# Varying an antibody Fv against a DUF736 protein

The target was a DUF736 domain-containing protein from Alphaproteobacteria: MANALGYVRQNDNGNFEGTLTLGQKSSITIVANDNKTEENHPDFRVYSNQNGEIGAGWNRVGKTSGKPFVSLTLAHPSLSPRKVYVNLGQVKGKENKGTFALLWNPED

The starting design was this antibody Fv: VH: QITLKESGPTLVKPTQTLTLTCTFSGFSVSTKSFKGSWIRQPPGKALEWLALIAGNDYKLNNPSLKSRLTVTKDTSKNQVVLTMTNMDPVDTATYYCARLASGRYFDYWGQGTLVTVSS VL: DIQMTQSPSSLSTSVGDRVTITCRASQGIYKDVAWYQQKPGKAPKLLIYEASTLQSGVASRFSGSGSGTDFTFTISSLQPEDVATYFCQQSYDFPLTFGQGTKLEIK

Modelled complex:
């Protein structure tokens, strides 16, 4: 709970929309990158209404859990002087299907 | 093709104010995701990041030079402008403009302009 | 501020040799390092970002590795056109900072 920086909901098209709080509260959209042309390109791009593109995201598999998740790197200087690493965590409860917490991942 | 070109004086006297202009071609400085930056390199020394300006006018200066630096944008000319006050001979350097990628590395650079500060 | 310490400061070697340059960060910075090439009188050119990702259009003989505090830049087989100064940049925290550079020459 203390690690949640915000919440997003996944739309029918696979994009996520919601809010992020890093000092300031921002509306964000996490958009699937349909034109991934190289293996090192991100699976998602992260946008804010205030700053345009603020980061990128990747589909990952948990090393311990074996379960899929999305990780984000947030790099816009208006959010934080340091880069911020975030994992999307499914919010518990069937009524919260498609809702994810933005969980800060300190030091990797 | 994205290109950047610095322009401004090459000789400045101590205490004067330096104004440098960076003209972008092939990319709009008014795009919200845009980030432009100034970097300098004294002869034979390491590069030093000076400042950035984002497409939404967010600005950040290197704290070591904070009060001396002003960075602005002229969207009608697709330009970024650096103003640096109270120039000193130690500020002699090649000044570059560059585009800052979202991952905080510099993917496009101007050719640089040498600014000499001497009496 | 995060200090980036490069080693060696200069290097002289032969065409075809493997070149290795290291960069150490004063604190952990994940994989947030970029490497640049700068030829005399020219602007820096981005070669590698995020420690190991090759920039588009950059020759495959250039590579990078590392995470945390220790990072390595490698040229697998030195070519005459690779004579330049190389430097790292941490891309983790503002102010962004650069290593002092490694001047590479051919014997």
């Amino acid at each position: 709970m203390a690690n949640a920086l915000g919440y997003v909901r996944q739309n029918d098209n696979g994009n996520f929309e919601g809010t992020l709080t890093l000092g300031q509260k921002s509306s964000i959209t996490i958009v699937a990158n349909d034109n991934k042309t190289e293996e090192n390109h991100p699976d998602f791009r992260v946008y804010s209404n205030q700053n345009g593109e603020i980061g990128a995201g990747w589909n990952r598999v948990g090393k311990t859990s074996g379960k899929p998740f999305v990780s984000l790197t947030l790099a816009h200087p208006s959010l934080s002087p340091r880069k911020v690493y975030v994992n999307l965590g499914q919010v518990k409860g069937k009524e919260n299907k498609g809702t994810f917490a933005l969980l800060w991942n300190p030091e990797d | 093709q994205i290109t950047l070109k610095e322009s401004g004086p090459t000789l400045v006297k101590p205490t004067q104010t330096l104004t440098l202009t960076c003209t972008f071609s092939g990319f709009s400085v008014s795009t919200k995701s845009f980030k432009g930056s100034w970097i300098r390199q004294p002869p034979g020394k390491a590069l030093e990041w000076l400042a950035l300006i984002a497409g939404n006018d967010y600005k950040l200066n290197n704290p070591s030079l904070k009060s001396r630096l002003t960075v602005t944008k002229d969207t009608s000319k697709n330009q970024v402008v650096l103003t640096m006050t109270n120039m000193d001979p130690v500020d002699t350097a090649t000044y570059y403009c560059a585009r800052l990628a979202s991952g905080r590395y510099f993917d496009y650079w101007g050719q640089g302009t040498l600014v000499t500060v001497s009496s | 501020d995060i200090q980036m310490t490069q080693s060696p400061s200069s290097l002289s070697t032969s065409v075809g040799d493997r070149v290795t340059i290291t960069c150490r960060a004063s604190q952990g910075i994940y994989k947030d390092v970029a490497w640049y090439q700068q030829k005399p009188g020219k602007a820096p050119k981005l070669l590698i970002y995020e420690a190991s990702t090759l920039q588009s259009g950059v020759a495959s003989r250039f590579s990078g590795s590392g995470s945390g505090t220790d990072f390595t830049f490698t040229i697998s087989s030195l070519q005459p056109e690779d004579v330049a100064t190389y430097f790292c940049q941490q891309s983790y925290d503002f102010p962004l900072t650069f290593g002092q550079g490694t001047k590479l020459e051919i014997k």

All structures and outcomes here were computed, and none was checked by experiment. H: and L: mark the binder's heavy and light chains, and target residues carry no prefix. Numbering is sequential along each chain.

In the starting model, the light chain gathered around the target's Arg82 and Lys83, which formed salt bridges with L:Asp93 and L:Asp32, respectively. L:Phe94, H:Leu52 and H:Tyr58 rested against helical Pro77, while H:Arg104 hydrogen-bonded to the backbone of Ala75, Ser80 and Pro81. CDR-H1 and CDR-H2 held the stretch from Asn49 to Glu53, and L:Tyr30 lay against Tyr85 and the target's C-terminal tail.

## 1. H:Ser102 to Val

Changing H:Ser102 to Val in CDR-H3 gave a large predicted gain. Serine had only grazed Glu53 and Ala75, whereas valine packed against strand residues Glu53 and Ile54, and H:Lys35 reached Pro77. The branched, nonpolar side chain probably filled the space better. This candidate became the current lead.

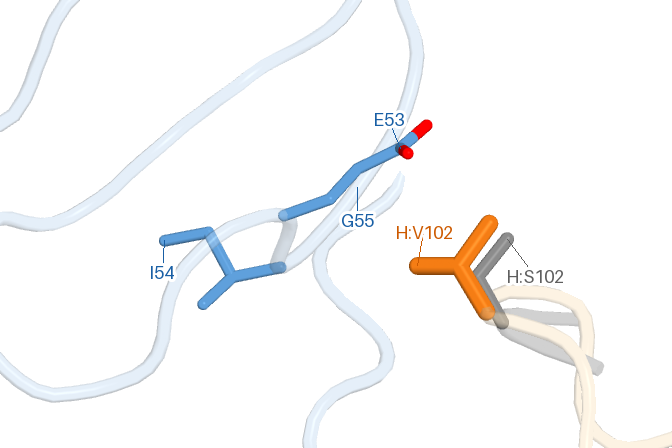
H:Ser102 to Val, with the old side chain gray, the new one orange, and target residues Glu53, Ile54 and Gly55 blue. These views use one predicted model apiece and draw its polar contacts as dashes; the description keeps to bonds found in a majority of the models.

## 2. H:Asn56 to His

With H:Asn56 changed to His in CDR-H2, the candidate scored far below the current lead. Histidine touched Gln50 and Asn51 but traded asparagine's hydrogen bonds to them for one to the Gly52 backbone. CDR-H1 also lost its bonds to Asn49 and Glu53, suggesting that the ring disturbed a close polar fit.

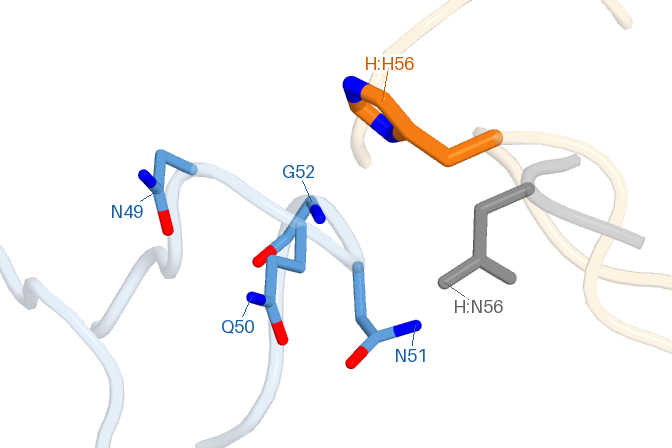
H:Asn56 to His beside Gln50, Asn51 and Gly52.

## 3. H:Lys32 to Ser and H:Ser33 to Gln

Computed binding fell sharply on changing H:Lys32 to Ser and H:Ser33 to Gln in CDR-H1. Their original hydrogen bonds to the Asn49 and Glu53 backbone gave way to packing and a backbone bond between H:Ser32 and Glu53. H:Val102 slid from Ile54 toward Gly55. Neither change could be blamed alone.

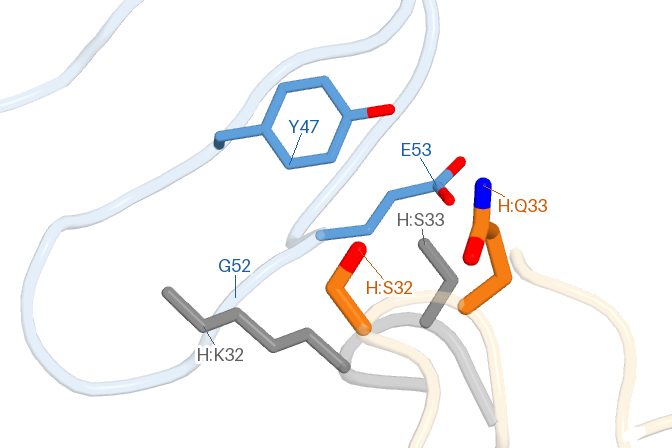
H:Lys32 to Ser and H:Ser33 to Gln near Gly52 and Glu53, with the old binder superposed on the new pose.

## 4. H:Arg104 to Met and L:Tyr92 to Glu

Pairing H:Arg104 to Met in CDR-H3 with L:Tyr92 to Glu in CDR-L3 produced a large predicted loss. Glutamate added a salt bridge to Arg82 and a hydrogen bond to Tyr85. Methionine still packed but could not donate arginine's hydrogen bonds to the target backbone, which may have outweighed those additions.

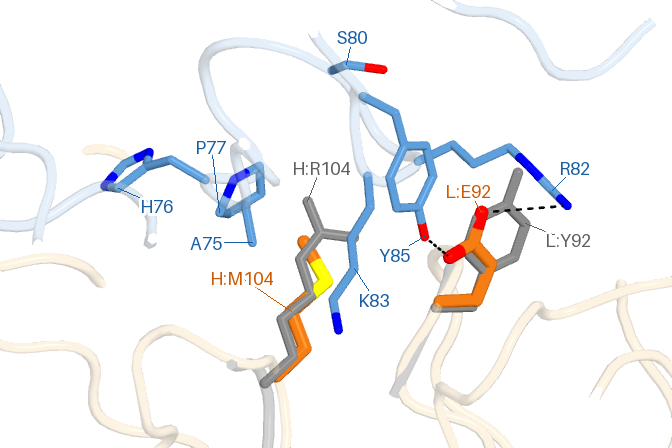
H:Arg104 to Met and L:Tyr92 to Glu around Ala75, Ser80, Arg82 and Tyr85.

## 5. L:Tyr92 to Arg

The predicted effect of L:Tyr92 to Arg was negative. The backbone bond to Lys83 survived, but packing against that residue disappeared, and CDR-H1 contacts rearranged. The new positive charge sat close to Arg82, making repulsion a likely cause.

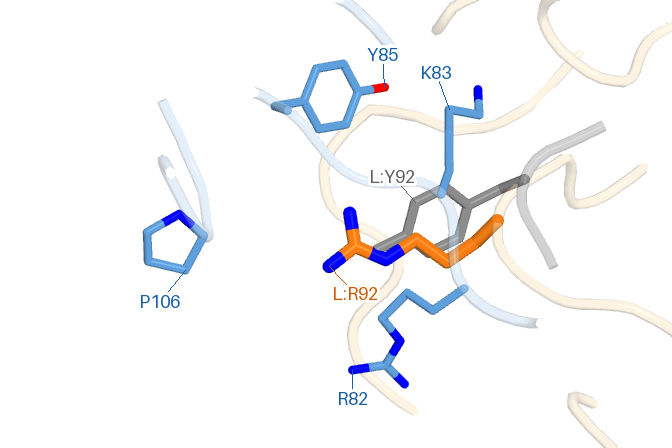
L:Tyr92 to Arg beside Arg82, Lys83 and Tyr85.

## 6. L:Tyr92 to Phe

Changing L:Tyr92 to Phe left computed binding about level. Phenylalanine kept the packing against Arg82 and Lys83 and the backbone bond to Lys83, so the hydroxyl appeared dispensable. The current lead retained tyrosine.

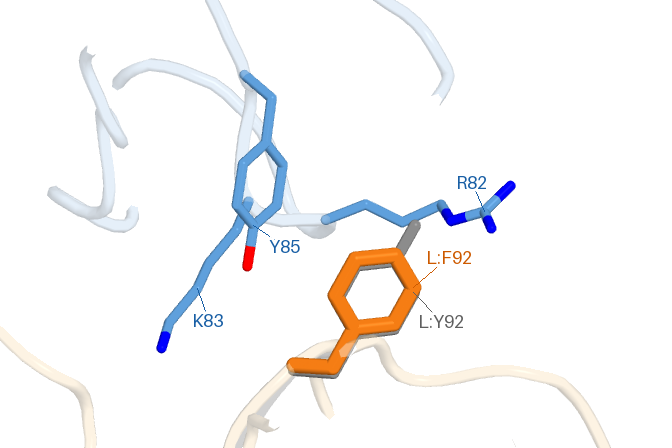
L:Tyr92 to Phe beside Arg82, Lys83 and Tyr85.

## 7. H:Val102 to Arg

H:Val102 to Arg was expected to hurt badly. Arginine found no stable partner to replace valine's packing against Glu53 and Ile54. The binder shifted and lost hydrogen bonds to Asn49, Gln50 and Glu53. Despite the nearby glutamate, the site seemed too tight for a long, charged side chain.

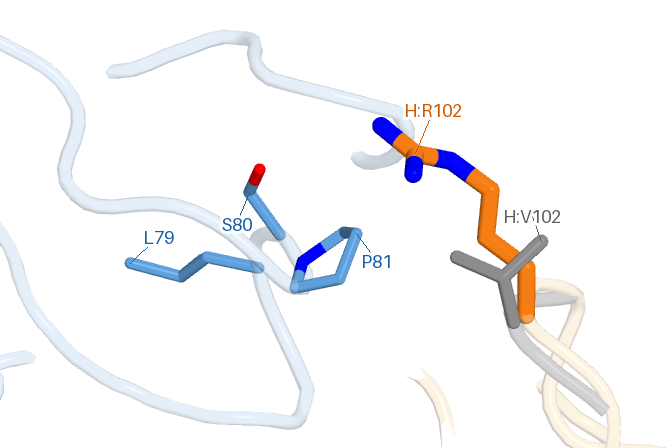
H:Val102 to Arg with Leu79, Ser80 and Pro81, the old binder superposed on the new pose.

## 8. H:Lys32 to Gln and H:Val102 to Arg

The candidate combining H:Lys32 to Gln with H:Val102 to Arg scored far below the current lead. It could not be placed reliably on the target, so its contacts were unreadable. Arginine alone had already caused a large predicted loss, leaving glutamine's effect unknown.

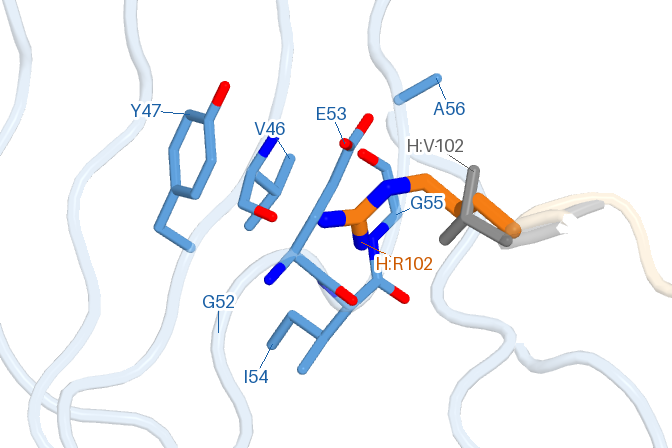
H:Val102 to Arg near Glu53, Ile54 and Gly55, with the variant superposed on the earlier pose.

## 9. L:Ser91 to Gly

Computed binding dropped steeply with L:Ser91 to Gly in CDR-L3. Serine's backbone had hydrogen-bonded to Lys83, which glycine hardly reached, and L:Asp93 lost its bond to the Arg82 backbone. Glycine's flexibility may have loosened the loop.

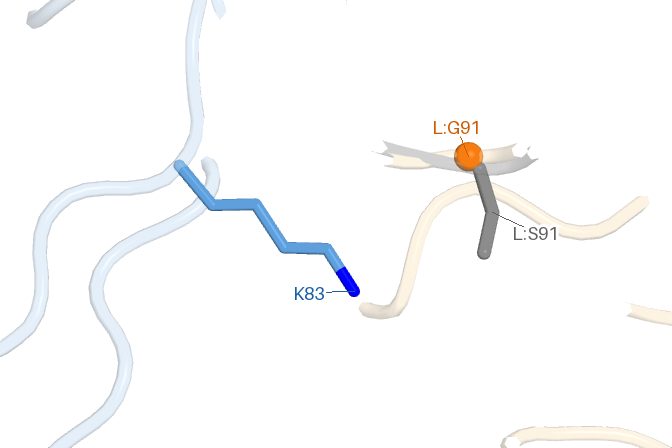
L:Ser91 to Gly beside Lys83.

## 10. H:Ser33 to Asn and L:Phe94 to Gln

Together, H:Ser33 to Asn and L:Phe94 to Gln had a strongly negative predicted effect. Both positions kept their hydrogen bonds, but CDR-L3 lost the ring's packing against Pro77 and Pro81. Bonds to Gln50, Lys83 and Glu107 vanished elsewhere. The missing ring was a plausible cause, though this pair did not isolate it.

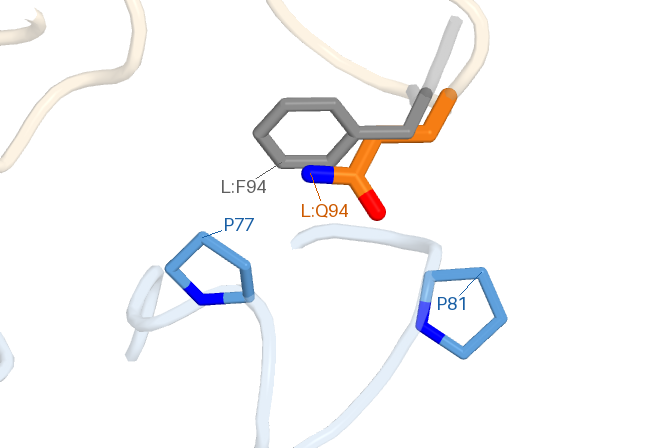
L:Phe94 to Gln beside Pro77 and Pro81.

## 11. L:Tyr30 to Thr

L:Tyr30 to Thr in CDR-L1 brought a large predicted loss. Tyrosine had packed against Tyr85 and Glu107 and bonded to the Glu107 backbone. Threonine may have been too short to span them, but the modelled complex was too uncertain to tell.

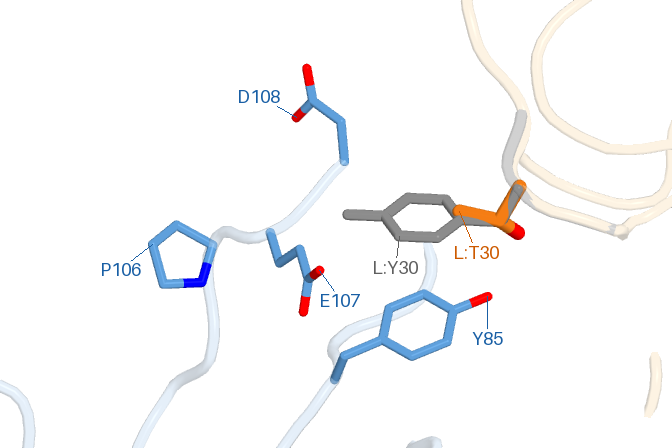
L:Tyr30 to Thr near Tyr85 and Glu107, with the variant superposed on the earlier pose.

## 12. L:Phe94 to Val

Changing L:Phe94 to Val sent computed binding far down. Valine preserved the Pro81 contacts but missed Pro77, and CDR-H1 rearranged its hydrogen bonds. Nonpolar character alone seemed insufficient without a ring broad enough to cover both prolines.

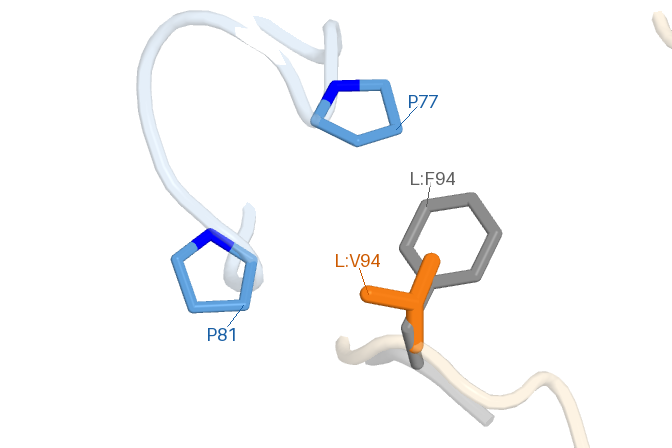
L:Phe94 to Val beside Pro77 and Pro81.

## 13. L:Tyr30 to His and L:Phe94 to Ala

With L:Tyr30 to His and L:Phe94 to Ala, the candidate scored far below the current lead. No dependable binding geometry emerged. Alanine presumably gave up the proline packing, but histidine's share could not be separated.

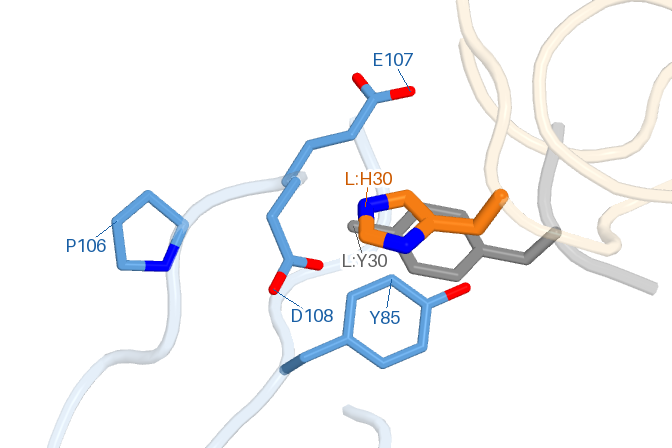
L:Tyr30 to His near Tyr85, Pro106 and Glu107.

## 14. L:Thr53 to Tyr

L:Thr53 to Tyr in CDR-L2 was expected to hurt severely. Threonine had rested against loop residue Asn40. The bulky ring may have crowded that spot, although there was no trustworthy placement to confirm this.

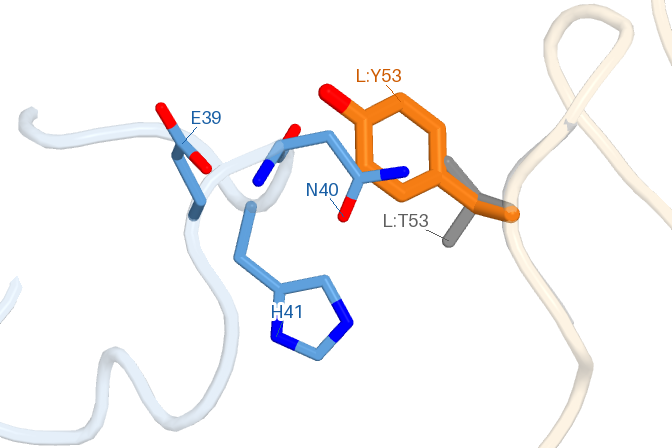
L:Thr53 to Tyr near Glu39, Asn40 and His41, with the variant superposed on the earlier pose.

## 15. L:Tyr30 to Arg

Computed binding went up with L:Tyr30 to Arg. Arginine kept the packing against Tyr85 and Glu107 while hydrogen-bonding to the backbone of Asn105 instead of Glu107. Its length and charge probably suited the acidic tail. L:Tyr92 moved its packing from Lys83 to Tyr85, and L:Asp93 lost its salt bridge. This candidate became the current lead.

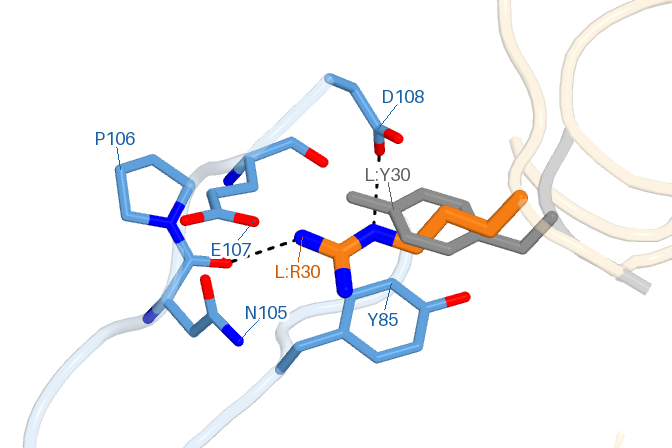
L:Tyr30 to Arg beside Tyr85, Asn105, Glu107 and Asp108.

## 16. H:Arg104 to Asp and L:Arg30 to His

Combining H:Arg104 to Asp with L:Arg30 to His gave a large predicted loss. The complex was too uncertain to interpret. Both arginines had donated hydrogen bonds to the target backbone, a role the shorter replacements may have failed to fill.

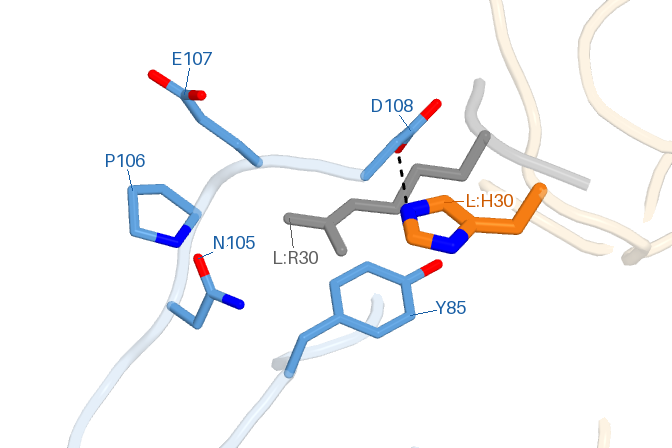
L:Arg30 to His near Tyr85, Asn105 and Glu107.

## 17. H:Arg104 to Trp and L:Thr53 to Ile

The predicted effect of H:Arg104 to Trp with L:Thr53 to Ile was roughly neutral. Tryptophan kept the Ala75 hydrogen bond, and its broader packing perhaps offset the lost bonds to Ser80 and Pro81. Isoleucine touched Asn40 as threonine had, and the L:Asp93 salt bridge returned. Neither change was kept.

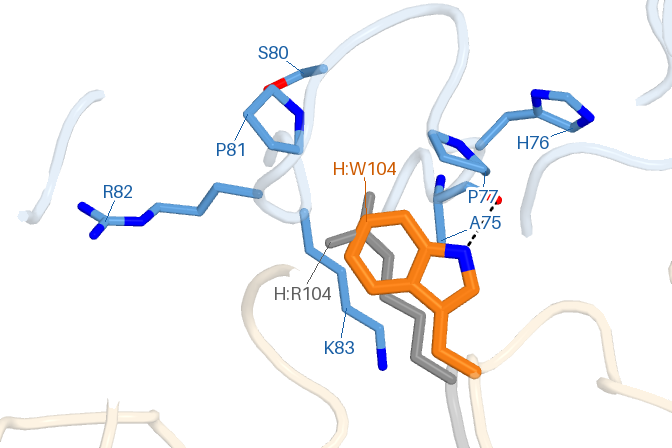
H:Arg104 to Trp among Ala75, His76, Pro77, Pro81 and Lys83.

## 18. H:Gly103 to Leu and L:Tyr92 to Glu

With H:Gly103 to Leu and L:Tyr92 to Glu, the candidate scored above the current lead and replaced it. Leucine added CDR-H3 packing against strand residues Ala56, Trp58 and Thr73. Glutamate again formed a salt bridge with Arg82 and a hydrogen bond with Tyr85. Both positions kept their backbone bonds to Lys83, while L:Gln27 engaged Arg82 and L:Glu50 paired with Lys83. Neither change was tested alone.

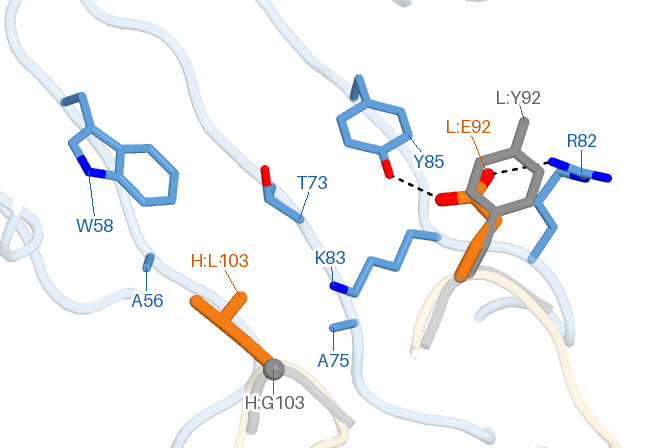
H:Gly103 to Leu and L:Tyr92 to Glu with Ala56, Trp58, Thr73, Arg82 and Tyr85.

## What the predictions favored

Candidate 18 was the best overall, with computed binding far above the start. It carried H:Val102, H:Leu103, L:Arg30 and L:Glu92: VH: QITLKESGPTLVKPTQTLTLTCTFSGFSVSTKSFKGSWIRQPPGKALEWLALIAGNDYKLNNPSLKSRLTVTKDTSKNQVVLTMTNMDPVDTATYYCARLAVLRYFDYWGQGTLVTVSS VL: DIQMTQSPSSLSTSVGDRVTITCRASQGIRKDVAWYQQKPGKAPKLLIYEASTLQSGVASRFSGSGSGTDFTFTISSLQPEDVATYFCQQSEDFPLTFGQGTKLEIK

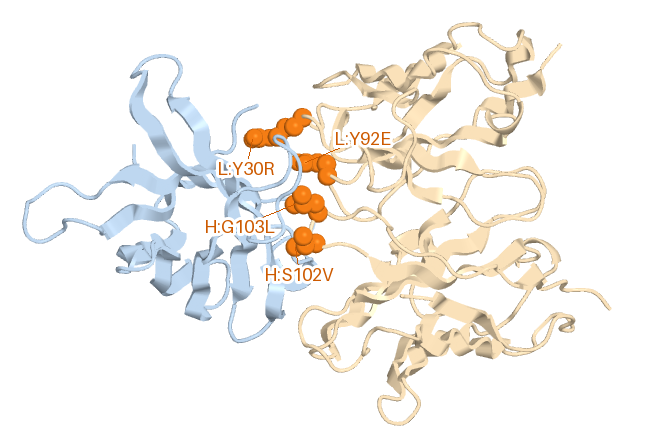
The final complex, with the target pale blue, the binder pale orange, and side chains that differ from the start as orange spheres.

Along the target's strands, the predictions favored nonpolar side chains: compact H:Val102 and, as part of a pair, H:Leu103. Around the prolines they favored an aromatic ring at L:94 and a large hydrogen-bond donor at H:104 that reached the Ala75 backbone. Basic Arg82 and Lys83 ended up among acidic partners, although L:92 also accepted aromatic rings. The acidic tail suited a long donor at L:30, where arginine formed a salt bridge with Asp108 in the final model.

The predictions disfavored arginine at H:102 or L:92, glycine at L:91, tyrosine at L:53, and short side chains at L:30 or L:94. They also favored leaving H:Lys32, H:Ser33 and H:Asn56 in place to hydrogen-bond along Asn49 to Glu53.